# Tuning a minibinder against a Bacillota N-acetyltransferase

The target is an N-acetyltransferase from Bacillota, or possibly one domain of it.

Target sequence: MVLVTNTVISADPVSLEKELIEIYQRAYVSMPAYAYTERSEIEHYLKWLRRRAGEGFLLARVESQAVGFIAVDDHWKTWYGENVGAVHELVVDPRYQGRGIGRQLLRKGIQFLQDRGVRRIELWVGERNDKAHKFYRSEGFVDAGKWGKWVRMLKELW

Starting 64-residue minibinder: SIREEIVKILKQSPGPTAYKRVMAYLKRKKLNLSQDDQDFVFEFIRFSDDDKEELADLILKRAQ

The target's site spans helices (including His44, Tyr45, Trp48 and Arg52), strands (Trp76, His88, Trp124, Trp147, Trp150) and loops (Tyr36, Trp79). All structures here are computed, and every effect on binding is a judgment of a modelled interface, not a measurement.

Substitutions are always in the binder. Each round is compared with the reference, the leading design at that point, beginning with the starting sequence.

## 1. What does D36K+R46F do?

It is predicted to be strongly deleterious. In the binder's third helix, Asp36 only grazes target Lys77, while Arg46 lies against target Tyr36 and Trp150 and hydrogen-bonds to Tyr45. Phenylalanine cannot make that bond, and lysine may repel Lys77, but the variant cannot be placed reliably, so neither idea can be checked.

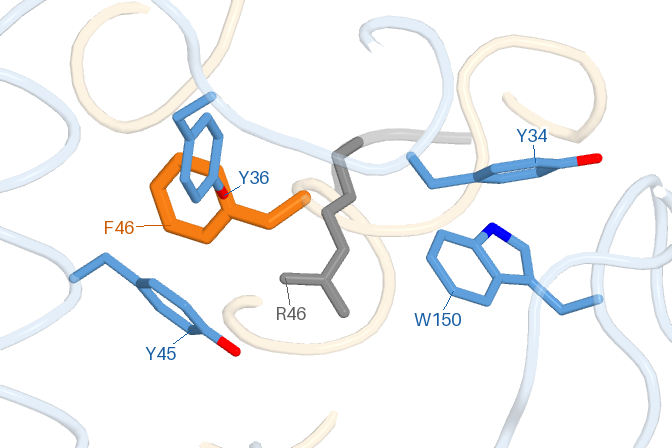
R46F, overlaid on the earlier pose, near target Tyr36, Tyr45 and Trp150, with the old side chain gray, the new one orange and target residues blue. Here and below, any dashes link polar atoms that lie close in one sampled model; the description keeps to bonds found in a majority of the models.

## 2. How does L58E fare?

The predicted effect is neutral. Binder Leu58, in the fourth helix, rests against target Trp79, and glutamate does too, suggesting that this contact tolerates a charged group. The reference stands.

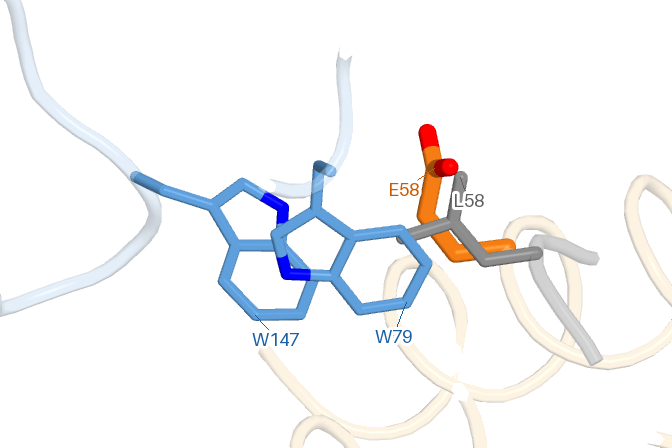
L58E beside target Trp79 and Trp147.

## 3. What about F44K+E54W?

The pair brings a large predicted loss. Binder Phe44 nestles against target Trp124 and Trp147, and binder Glu54 hydrogen-bonds to Trp147. Putting a charge among those rings could be costly, as could losing the bond. No dependable pose emerges to separate the two.

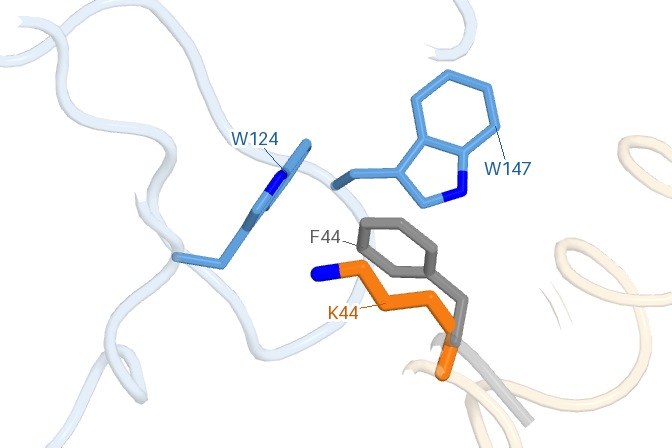
F44K with target Trp124 and Trp147.

## 4. Where does E43A+R46L lead?

It is predicted to destabilize the complex. Binder Ala43 still touches target Trp48 and Trp76, as glutamate did. Leu46 meets target Ala35 and Tyr36 but gives up Trp150 and the hydrogen bond to Tyr45. That missing bond is a plausible cause, though the shorter side chain at 43 may contribute.

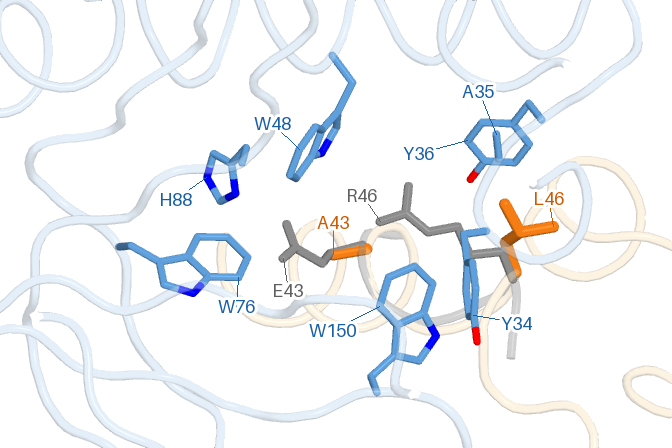
R46L and E43A amid target Tyr36, Trp48, Trp76 and Trp150.

## 5. What happens with R46K?

It is predicted to be neutral, so the reference stays. Binder Lys46 also loses target Trp150, but keeps Tyr36 and the Tyr45 hydrogen bond, and forms a salt bridge with Glu89. A long side chain with a positive tip seems to matter more here than touching Trp150.

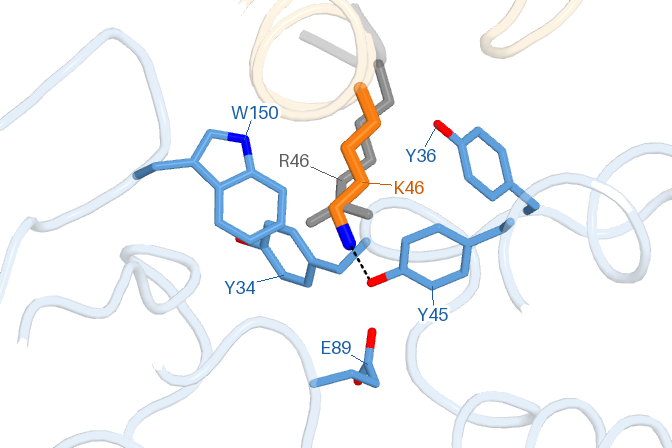
R46K near target Tyr36, Tyr45, Glu89 and Trp150.

## 6. What comes of D36N+F42L+R62E?

The trio is expected to reduce affinity sharply, and its placement is uncertain. Binder Phe42 had leaned on target His44, Tyr45 and Trp48, and Arg62 had hydrogen-bonded to the backbone of target Trp79. Leucine may cover that aromatic patch poorly, but the other substitutions could share the blame.

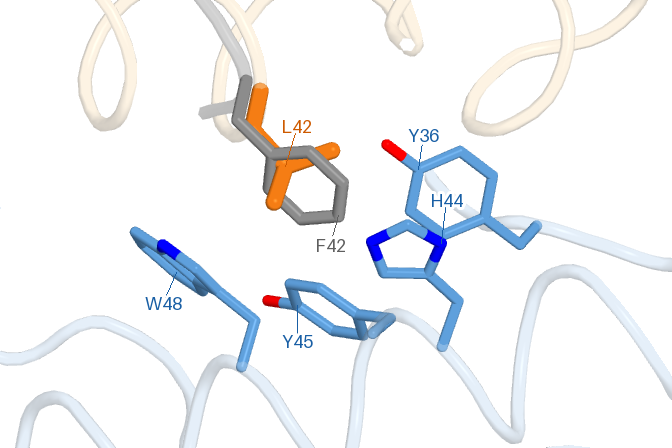
F42L beside target His44, Tyr45 and Trp48.

## 7. And F42R+E43N?

The predicted effect is strongly negative, with no trustworthy pose. Both binder positions adjoin target Trp48. Arginine replaces a hydrophobic ring with a charge, while asparagine shortens the side chain that reached target Trp76. Either might disturb the fit.

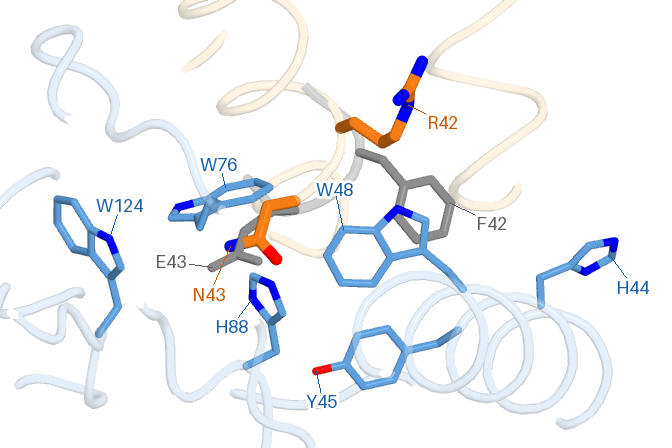
F42R and E43N among target His44, Tyr45, Trp48 and Trp76.

## 8. What follows from G15N+D39F+F47L?

A large predicted loss follows, and the binder finds no clear position. Its Gly15 had hardly met the target, and Phe47 had contacted target Trp147 and Trp150. Binder Asp39 had hydrogen-bonded to target Trp48 and formed salt bridges with Arg51 and Arg52. Phenylalanine can do neither, making D39F a suspect, though it is never tested alone.

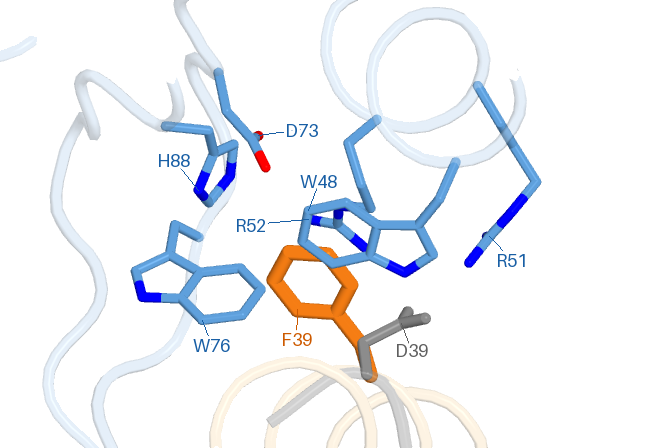
D39F, overlaid on the earlier pose, near target Trp48, Arg51 and Arg52.

## 9. How does P16A compare?

It is predicted to be deleterious. Pro16, in the binder's second helix, sits against target Tyr36, Glu41 and His44. Alanine no longer reaches Tyr36, and its smaller side chain may leave this spot underfilled.

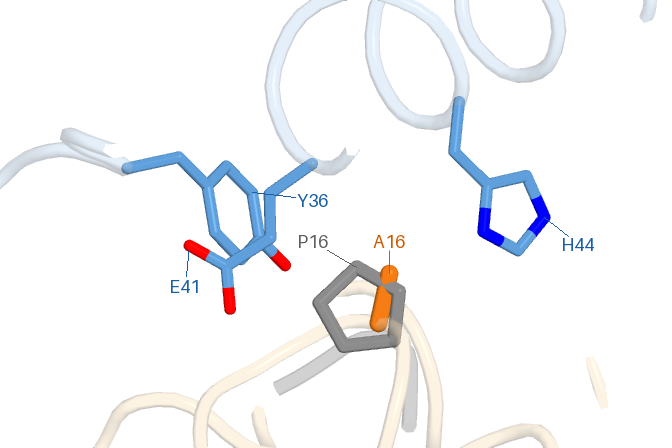
P16A with target Tyr36, Glu41 and His44.

## 10. What does D51L+R62E change?

The predicted effect is neutral, and the reference holds. In a binder loop, Leu51 settles against target Trp147, which aspartate only brushed. Binder Glu62 loses the bond to target Trp79 and finds no lasting partner. The effects may cancel, or both may be small.

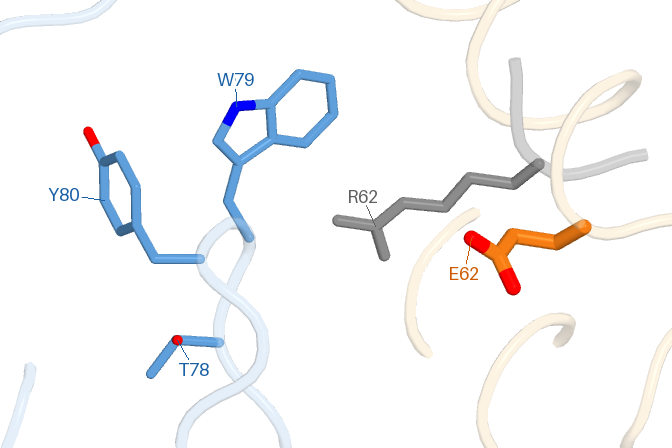
R62E near target Thr78, Trp79 and Tyr80.

## 11. What is the effect of F40L?

This is a large predicted gain, and the variant becomes the reference. Binder Phe40 touched only target Trp79, whereas leucine fits against Trp76, Thr78 and Trp79. A compact, branched side chain apparently seats better here than a flat ring. Nearby, binder Arg46 shifts from target Trp150 toward Tyr45, and binder Glu43 ends up close to a like charge, target Glu122.

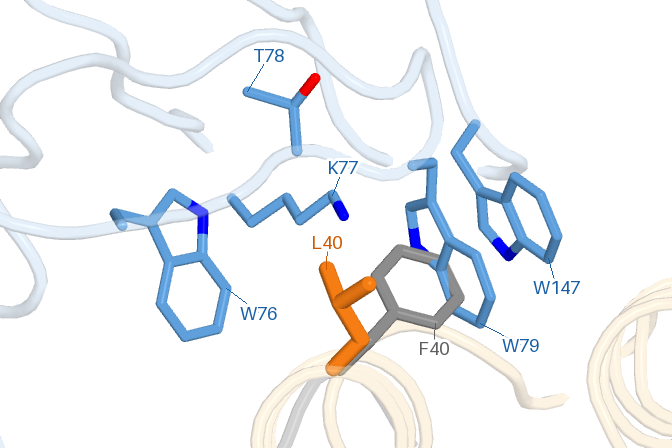
F40L among target Trp76, Thr78 and Trp79.

## 12. How does F42Y+R46K+F47M perform?

It is expected to enhance affinity and becomes the reference. Binder Tyr42 keeps a ring against target His44 and Trp48 and adds a hydrogen bond to His44. Flexible Met47 keeps target Trp124 and Trp150, reaches Trp147, and hydrogen-bonds through its backbone to Trp150.

Binder Lys46 stays against target Tyr36 and Tyr45 but drops the hydrogen bonds and Glu89 salt bridge that arginine made in the previous reference. Since R46K alone was neutral earlier, the gain probably comes from position 42, 47 or both.

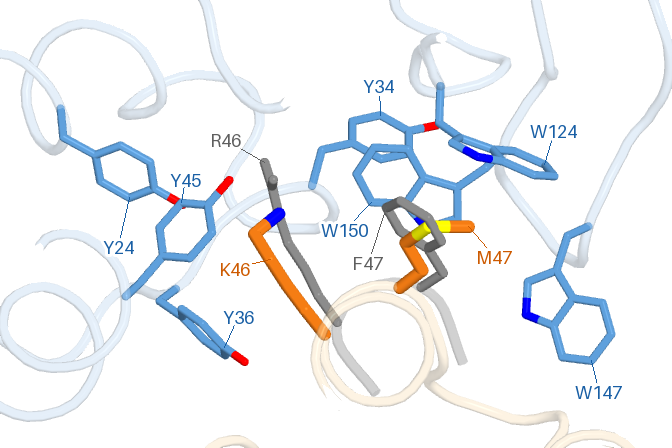
R46K and F47M with target Tyr36, Tyr45, Trp124, Trp147 and Trp150.

## 13. Does P16L matter?

It is predicted to be neutral and is not kept. Like alanine, leucine touches target Glu41 and His44 but misses Tyr36, so that lost contact alone hardly explains round 9. Side-chain bulk may be what counts, although the reference has changed in between.

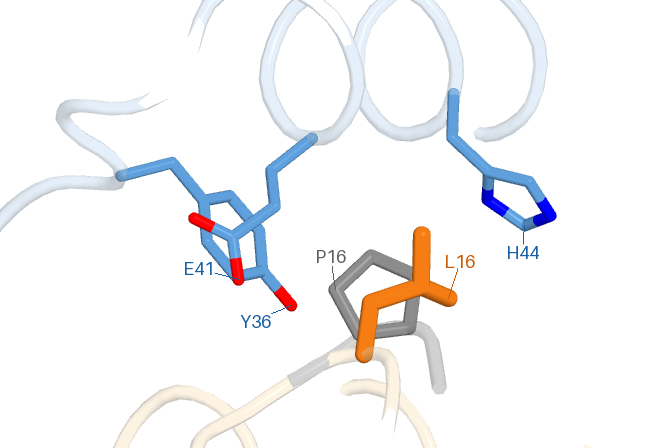
P16L beside target Tyr36, Glu41 and His44.

## 14. What does Y42A+F44L+E54D bring?

It is predicted to destabilize the complex severely. Binder Ala42 still touches target Trp48 but loses His44, hydrogen bond included. Leu44 retains target Trp79 and Trp147, while the shorter Asp54 scarcely reaches Trp147. The contacts point toward positions 42 and 54.

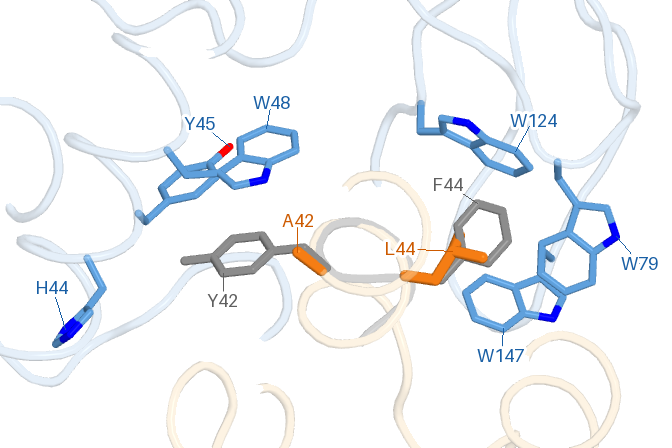
F44L and Y42A near target His44, Trp48, Trp79 and Trp147.

## 15. What does F44L do alone?

Its predicted effect is neutral, leaving the reference in place. Leucine contacts target Trp79 and Trp147 just as phenylalanine does, so a ring seems optional. Round 14's loss therefore probably stems from Y42A, E54D or the combination.

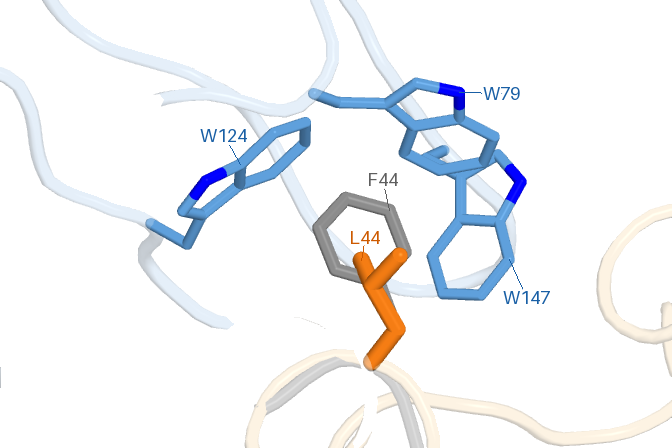
F44L with target Trp79, Trp124 and Trp147.

## 16. Where does E43K+D51M land?

The pair is predicted to be beneficial and becomes the reference. Binder Lys43 keeps target Trp76 and a hydrogen bond to His88, lies along Trp48, and removes the like-charge pairing with Glu122. Binder Met51 extends from target Trp147 to Gly148. Binder Tyr42 and Lys46 also gain hydrogen bonds to the target's backbone. Charge relief and fuller packing could both help, but neither substitution is isolated.

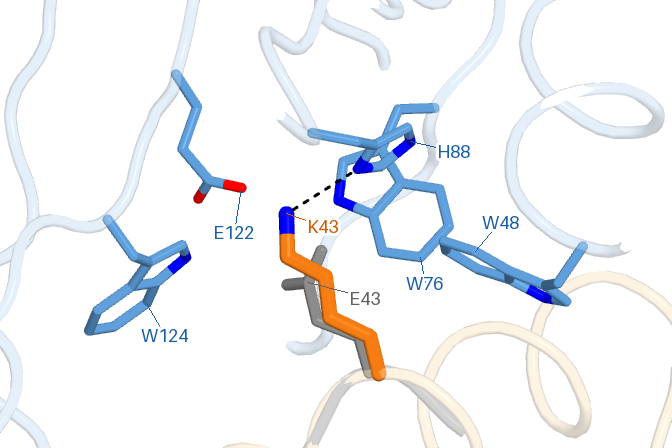
E43K among target Trp48, Trp76, His88 and Glu122.

## What does this target want from a binder?

The best design carries F40L+F42Y+E43K+R46K+F47M+D51M. It shows a large predicted gain over the start, with a confidently modelled interface.

Final sequence: SIREEIVKILKQSPGPTAYKRVMAYLKRKKLNLSQDDQDLVYKFIKMSDDMKEELADLILKRAQ

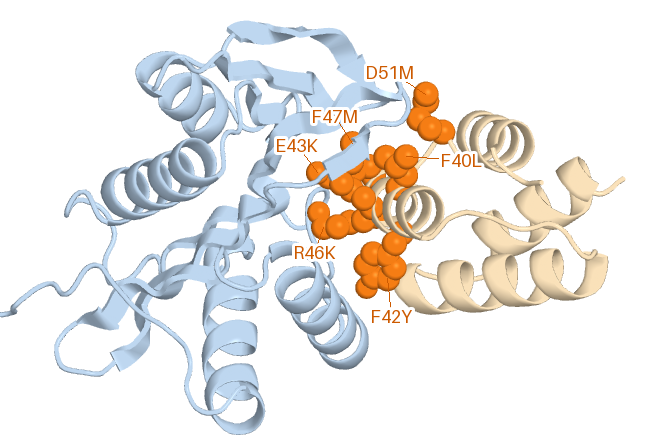
The final complex, with the target pale blue, the binder pale orange and side chains that differ from the start as orange spheres.

The binder's third helix carries most of the interface. The clearest predicted preference is leucine over phenylalanine at 40, against target Trp76, Thr78 and Trp79. Mostly on the evidence of combined substitutions, the predictions also favor an aromatic ring at 42, lysine at 43, and methionine at 47 and 51 against the target's tryptophans.

Position 44 accepts phenylalanine or leucine, 46 arginine or lysine, and 16 proline or leucine. Keeping Asp39 opposite target Arg51 and Arg52, and Glu54, looks prudent, while 58 tolerates glutamate.

The predictions argue against alanine at 16. Less certainly, since they came with other changes, they disfavor losing the ring at 42, a charge at 44, and hydrophobic replacements at 39 or 46.